Client: The target is the phage head-tail connector protein from Coriobacteriia.

Target sequence: MRDGLLGKAKTALRLTSDAFDDEVDGLCRAARHDLMLSGVIEGKAKSDIDPLVVEAVMTYCKARFGLDNPDSDKYWQSYLACERDMLNSQEYTAEGAKGL

Starting minibinder: MTRTFRANGLEYRLEIRETPDGDQLARAALVADPDDVVKLLFERDGDDLVLLNLRKEHKGRTPEAFLPSEAAAIPFYRELAAEVRRVVLEHINQ

Co-folded model of the target and the binder:
Amino acid sequence: MRDGLLGKAKTALRLTSDAFDDEVDGLCRAARHDLMLSGVIEGKAKSDIDPLVVEAVMTYCKARFGLDNPDSDKYWQSYLACERDMLNSQEYTAEGAKGL
Amino acid sequence: MTRTFRANGLEYRLEIRETPDGDQLARAALVADPDDVVKLLFERDGDDLVLLNLRKEHKGRTPEAFLPSEAAAIPFYRELAAEVRRVVLEHINQ
Repeated sequence: MRDGLLGKAKTALRLTSDAFDDEVDGLCRAARHDLMLSGVIEGKAKSDIDPLVVEAVMTYCKARFGLDNPDSDKYWQSYLACERDMLNSQEYTAEGAKGL
Repeated sequence: MTRTFRANGLEYRLEIRETPDGDQLARAALVADPDDVVKLLFERDGDDLVLLNLRKEHKGRTPEAFLPSEAAAIPFYRELAAEVRRVVLEHINQ
């Protein structure tokens, strides 16, 4: 099964074909996994509709997709900003407030 | 669970937690510098653990994230991930 945000991520990356679906699907999943490692609770990290999670997945994909992306650091900082916003909220961390 | 282990000639303090879906979150902090942390997420696949993601954190520095293939391409992270996998498997199979 493909990640529920694959379609949105392809749009964000301006992709019009399925040639990169494996790579983009992997990046969507990797974004969610990194959120969990940072301390975001699993139920939120796996959401397809939470606005901060959607933005985090999109910026993660933009940061990591392709080779020699000159905007990579800019998008990585945007992803980390979304992550920090989530980690500052009990809504995203309430199961004990920490990843570990 | 908390214990120590060695990898790459370094001593780490390991903390492990299971997620609601049964994945394993591991936090390896360097004993000599506890702000130097590597976090790993594993999926349980039968009697195996499969690395899903690795995250490097150091206080005051930008976090870095690694896909399993990226971590495997770096000998330091490949050995660290392999040793953490072994320790976590020992723990969850007790």

Consultant: Every structure and binding effect here is a computed prediction, presumably a reasonable guess, and none is measured.

Client: What does R55K do to the binder?

Consultant: It ranks far worse than the starting design. Arg55, on the binder's fifth strand, forms salt bridges with the target's Asp34 and Glu83 and lies against Asp34, Leu37 and Ser38. Lysine keeps the bridges and hydrogen-bonds to Ser38, but no longer rests on Leu37. Charge alone seems insufficient, and arginine's broad, flat end may fit this patch better.

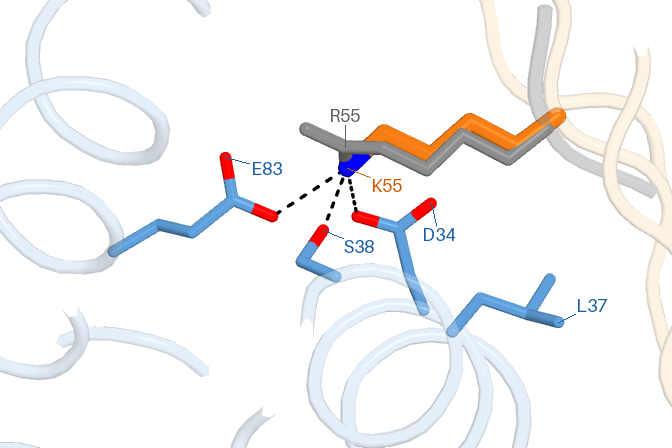
R55K beside target Asp34, Leu37, Ser38 and Glu83, with the old side chain gray, the new one orange and target residues blue. Only one of the repeated predictions is pictured each time, with dashes for its possible hydrogen bonds; the text goes by what most predictions agree on, which may be fewer bonds.

Client: What about R27F, L40A and R55I together?

Consultant: This mutant is a far poorer predicted binder, with no reliable placement on the target. In the starting design, binder Arg27 touches target Leu100, and binder Leu40 only grazes Leu37. Isoleucine cannot make Arg55's salt bridges, a plausible cause, though the three substitutions cannot be separated.

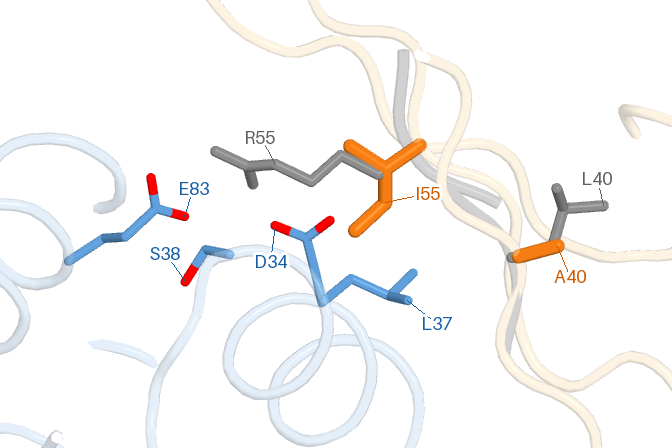
R55I and L40A overlaid on the earlier pose, near target Asp34, Leu37, Ser38 and Glu83.

Client: And E64P?

Consultant: It is predicted to destabilize the complex greatly, leaving the binding position uncertain. Binder Glu64 hardly meets the target's Trp76, so its contacts don't explain this. Proline may distort the sixth strand, where the binder's neighboring Pro63 and Ala65 make backbone hydrogen bonds to target Trp76 and Arg64.

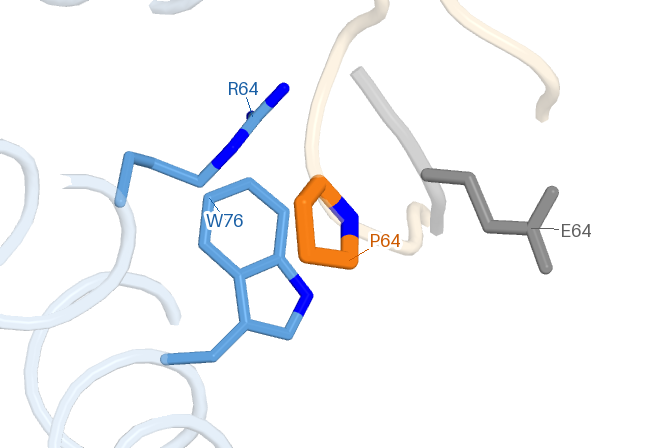
E64P overlaid on the earlier pose, near target Arg64 and Trp76.

Client: How does L41I fare?

Consultant: It ranks about the same, so Leu41 stays. Either side chain reaches from the binder's fourth strand to target His33, Met36 and Leu37, suggesting that this largely hydrophobic patch accepts both shapes. Elsewhere, binder Thr19 gains contact with Met36, while binder Leu25 and Asn53 lose touch with Leu37.

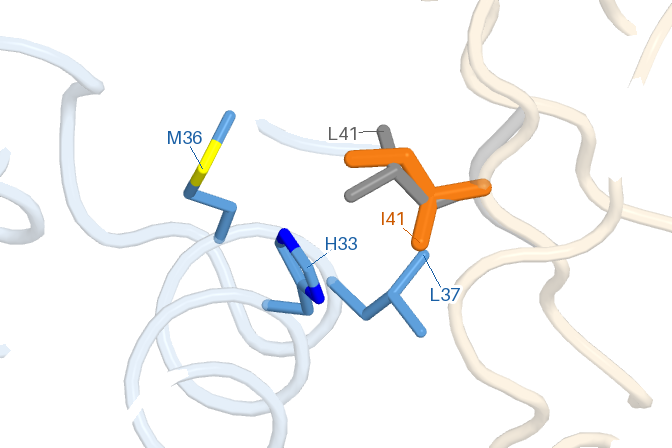
L41I with target His33, Met36 and Leu37.

Client: What happens with R55T?

Consultant: The mutant ranks far worse, and no dependable complex emerges. Threonine is short and neutral, so it presumably cannot bridge the target's Asp34 and Glu83 or cover Leu37 as arginine does.

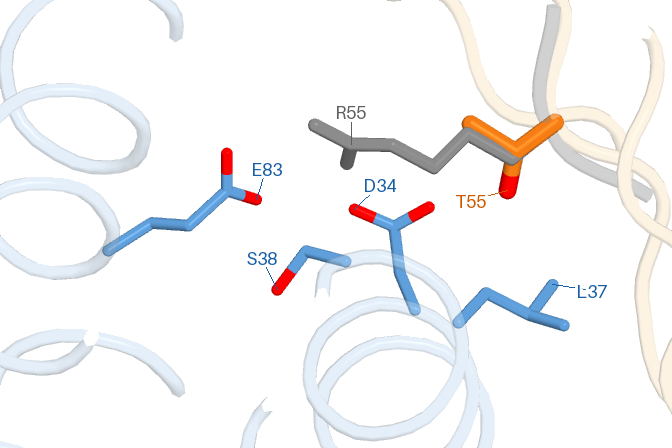
R55T overlaid on the earlier pose, near target Asp34, Leu37, Ser38 and Glu83.

Client: Suppose we combine D21N, L52Y and F66K.

Consultant: That gives a far poorer predicted binder, whose position is unresolved. Originally, the binder's loop residue Asp21 pairs with target Lys46, Leu52 rests against target His33, and Phe66 skims target Arg64. The mutant removes a negative charge, enlarges a contact residue and replaces an aromatic ring with a positive charge. Any of these could contribute.

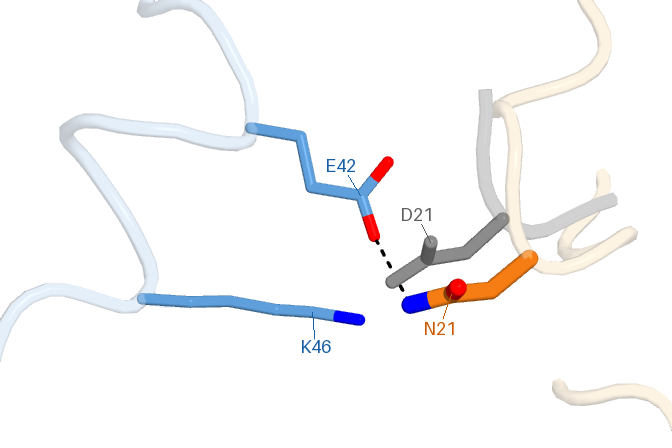
D21N with target Glu42 and Lys46.

Client: And D21R with N53L and E70D?

Consultant: They are predicted to destabilize the complex severely, with no trustworthy arrangement. Arginine at binder position 21 could repel target Lys46. Leucine cannot reproduce binder Asn53's hydrogen bond to the backbone of target Ala30, and shortening Glu70, in the binder's helix, could strain its salt bridge with target Arg64. Which matters most is unknown.

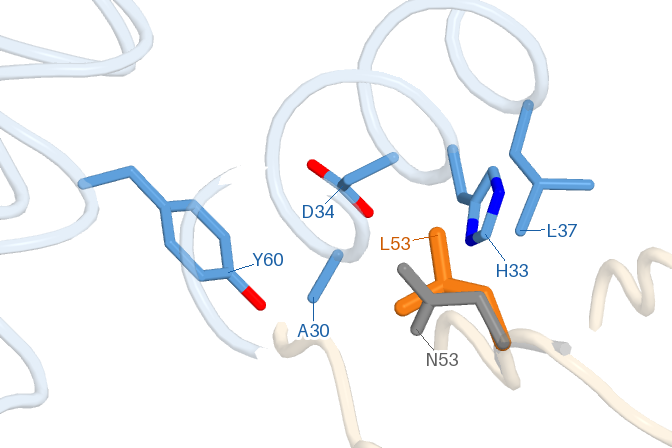
N53L overlaid on the earlier pose, near target Ala30, His33, Asp34, Leu37 and Tyr60.

Client: What about D21S alone?

Consultant: It ranks better and becomes the best design so far. Binder Asp21 has its salt bridge with target Lys46, but also presses its negative charge close to target Glu42. Serine gives up the bridge, keeps the backbone hydrogen bond to Glu42 and adds a side-chain hydrogen bond to it. Replacing repulsion with a hydrogen bond probably outweighs the loss. The earlier asparagine and arginine also remove that charge, but their accompanying substitutions prevent a fair comparison.

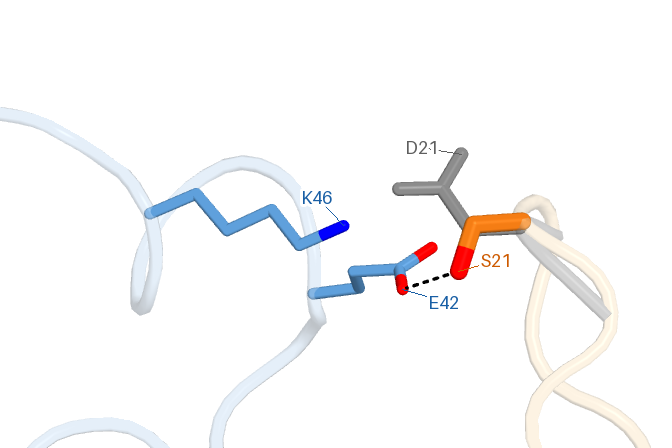
D21S with target Glu42 and Lys46.

Client: With Ser21 in place, what does A65P do?

Consultant: It makes a poorer predicted binder. Binder Ala65 touches target Asp34 and Trp76 and makes a backbone hydrogen bond to Arg64. Proline retains only the Trp76 contact, and binder Pro63 loses its backbone hydrogen bond to Trp76, although binder Thr19 gains contact with Glu42. Proline's rigid ring and missing amide hydrogen probably suit this strand badly.

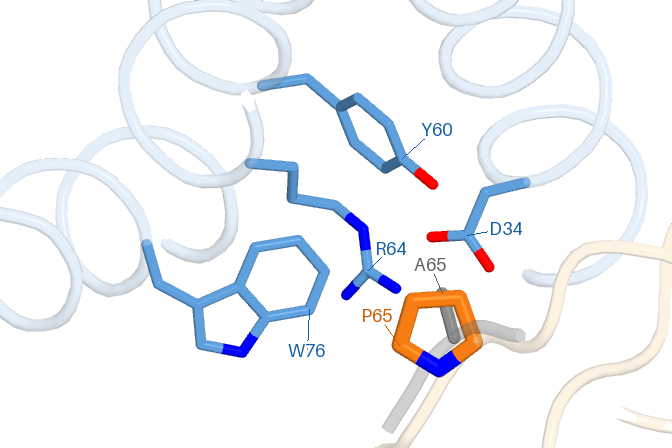
A65P with target Asp34, Tyr60, Arg64 and Trp76.

Client: How about L40F?

Consultant: The ranking is essentially unchanged, and Leu40 stays. Both leucine and phenylalanine at this fourth-strand position only brush the target's Leu37, so the larger ring apparently finds nothing more to grip.

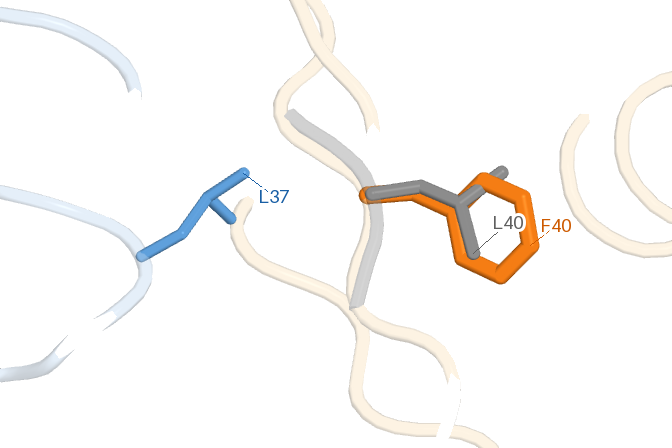
L40F with target Leu37.

Client: What do D23E, L25M and A65S do together?

Consultant: They are predicted to stabilize the complex, and this mutant is now the best design so far. On the binder's third strand, the longer Glu23 reaches target Lys46 for a salt bridge, though it remains near the like-charged Glu42. Met25 keeps leucine's contact with target Leu37.

Binder Ser65 preserves alanine's contacts, and also nestles against target Tyr60 and hydrogen-bonds to both Tyr60 and Asp34. A small hydroxyl seems well suited to these polar neighbors. Binder Leu67 now meets target Leu27 and Ala30, while binder Thr19 and Asn53 lose their hydrogen bonds to Glu42 and Ala30, respectively. The gain cannot be assigned to any one substitution.

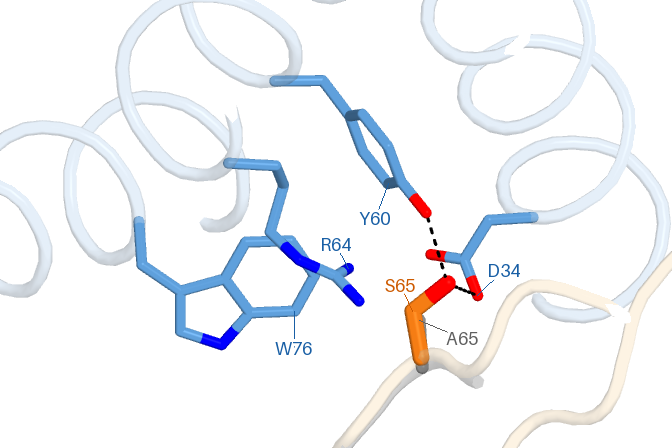
A65S with target Asp34, Tyr60, Arg64 and Trp76.

Client: From there, what about K39W, R55H and E57F?

Consultant: The mutant ranks far worse, and its placement is too uncertain to read. In the best design so far, binder Lys39 lies against target Leu37 and Leu100 and hydrogen-bonds to their backbones, which a bulky tryptophan is unlikely to mimic. Histidine is shorter than Arg55 and mostly neutral, so the bridges to target Asp34 and Glu83 probably suffer too. Binder Glu57 has only marginal contact with Leu37 and Ser38. No single cause can be picked out.

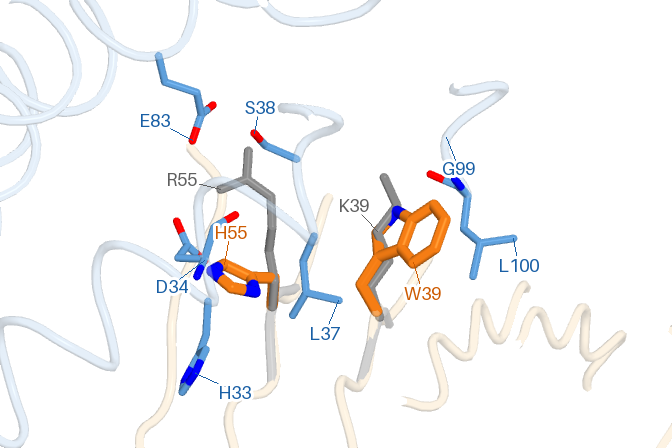
R55H and K39W overlaid on the earlier pose, near target Asp34, Leu37, Ser38, Glu83 and Leu100.

Client: And R55S by itself?

Consultant: It is a far poorer predicted binder. Serine scarcely reaches the target's Asp34 and Leu37, and arginine's salt bridges disappear. Binder Ser65 also loses its snug fit against Asp34. As with threonine, the side chain seems to lack both the reach and the charge this site needs.

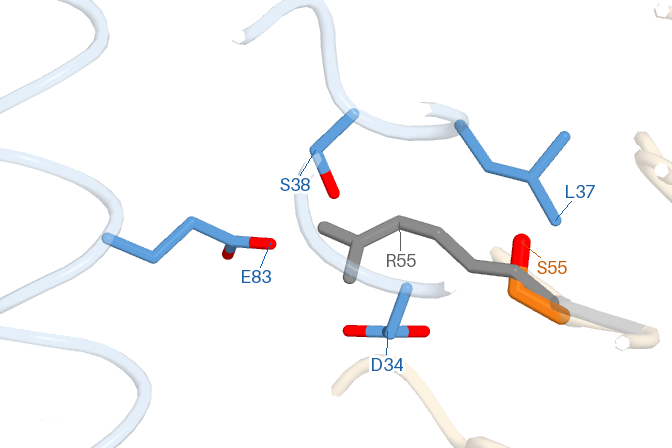
R55S with target Asp34, Leu37, Ser38 and Glu83.

Client: How does R55K behave in this background?

Consultant: It ranks worse, though the drop is smaller than in the starting design. Lysine again bridges target Asp34 and Glu83 and hydrogen-bonds to Ser38 while letting go of Leu37. The binder also loses close contacts from Leu41 to Met36, Ser65 to Asp34 and Leu67 to Ala30. Arginine may help seat the surrounding interface.

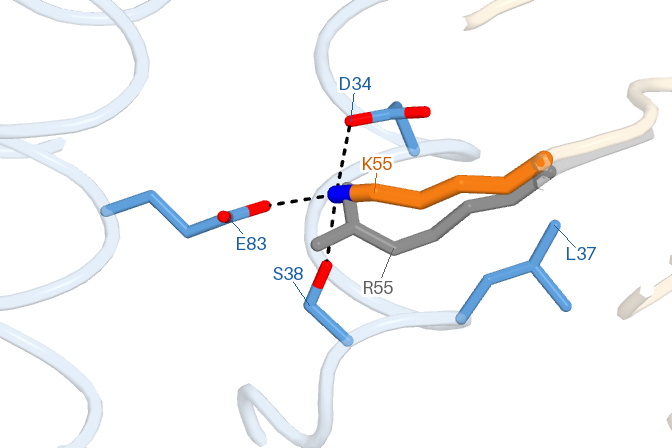
R55K with target Asp34, Leu37, Ser38 and Glu83.

Client: What if R55S comes with K39L and N53L?

Consultant: The combination is predicted to destabilize the complex greatly. Binder Leu39 still touches target Leu37, but loses Leu100 and lysine's hydrogen bonds. Binder Leu53 spreads over target Ala30, His33, Asp34 and Leu37, giving up asparagine's hydrogen bond to Asp34. Ser55 offers Asp34 a hydrogen bond in place of arginine's salt bridges.

Binder Lys59 moves in to pair with Asp34 and contact Ser38 and Trp76, but binder Pro63 leaves Trp76 and Leu80, and Leu41 leaves Met36. R55S alone already ranks far worse, and the new contacts evidently don't rescue it.

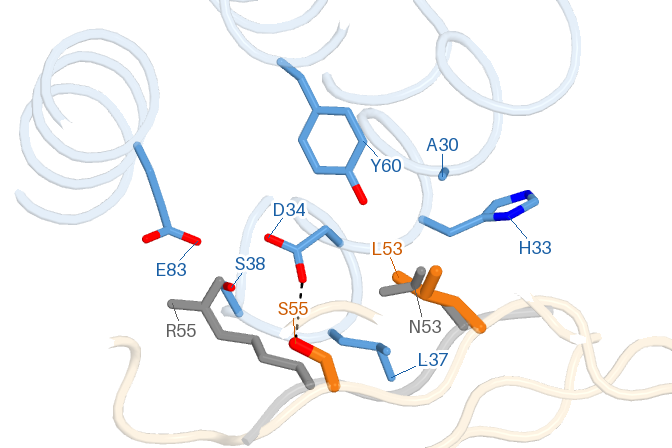
N53L and R55S with target Ala30, His33, Asp34, Leu37, Ser38 and Glu83.

Client: What does P20V do?

Consultant: It is neither a better nor a poorer predicted binder, so Pro20 stays. Proline in this binder loop leans on target Glu42, whereas valine makes a backbone hydrogen bond to it. The exchange appears to be roughly even.

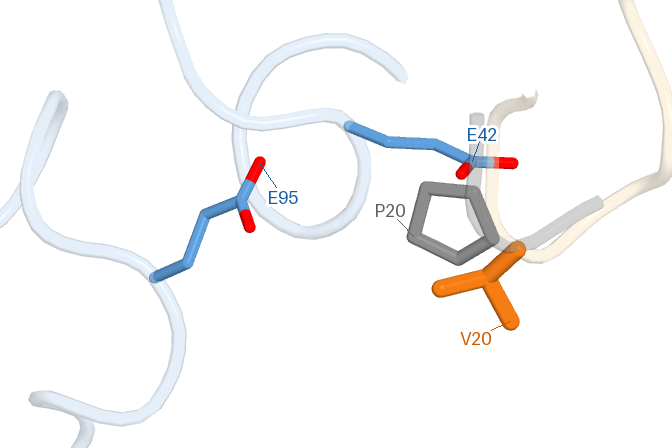
P20V with target Glu42 and Glu95.

Client: And E23N, L41Y and L52T together?

Consultant: This mutant ranks far worse, and the binder shifts on the target. Binder Asn23 lacks the salt bridge to Lys46, instead touching target Phe20 and hydrogen-bonding to Ala19's backbone. Tyr41 meets target Phe20 and Phe65 rather than His33, Met36 and Leu37. Thr52 leaves His33 for a backbone hydrogen bond to target Thr16, and binder Asn53, Ser65 and Leu67 lose contacts too. Tyrosine may be too large for the original patch, but its effect isn't isolated.

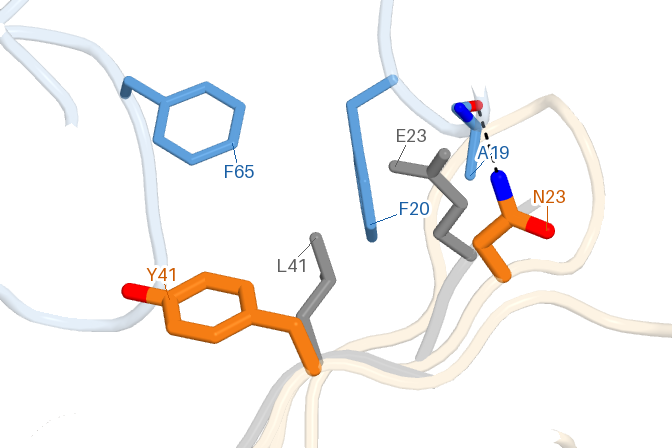
L41Y and E23N near target Ala19, Phe20 and Phe65, with the old binder overlaid on the new pose.

Client: Which design is best overall?

Consultant: The one carrying D21S, D23E, L25M and A65S. It is a far better predicted binder than the starting design, and its interface is modelled with confidence.

Final sequence: MTRTFRANGLEYRLEIRETPSGEQMARAALVADPDDVVKLLFERDGDDLVLLNLRKEHKGRTPESFLPSEAAAIPFYRELAAEVRRVVLEHINQ

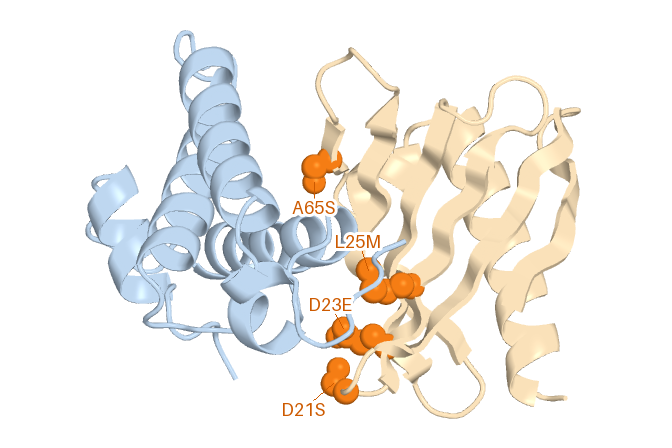
The final complex, with the target pale blue, the binder pale orange and side chains that differ from the start as orange spheres.

Client: So what does this target want from a binder?

Consultant: The predictions favor arginine at binder position 55, bridging target Asp34 and Glu83 while covering Leu37 and Ser38. Even lysine falls short. Around it, they favor leucine or isoleucine at 41 against target His33, Met36 and Leu37. The best design also keeps Leu52 on His33, Asn53 bonded to Asp34 and Lys39 bonded to the backbones of Leu37 and Leu100, though these are only changed in combinations.

Near target Glu42 and Lys46, they favor a small, neutral hydrogen-bonding residue at binder position 21, where serine bonds to both in the final model. Glu23 pairing with Lys46, Met25 on Leu37 and Ser65 bonding to Asp34 and Tyr60 are favored as a set. The binder's Pro63, Leu67 and Glu70 extend the interface to target Trp76 and Leu80, Leu27 and Ala30, and Arg64, respectively.

The predictions argue against replacing Arg55, putting proline at binder positions 64 or 65, and crowding target Glu42 with aspartate at 21. Valine at 20 and extra bulk at 40 bring no predicted gain.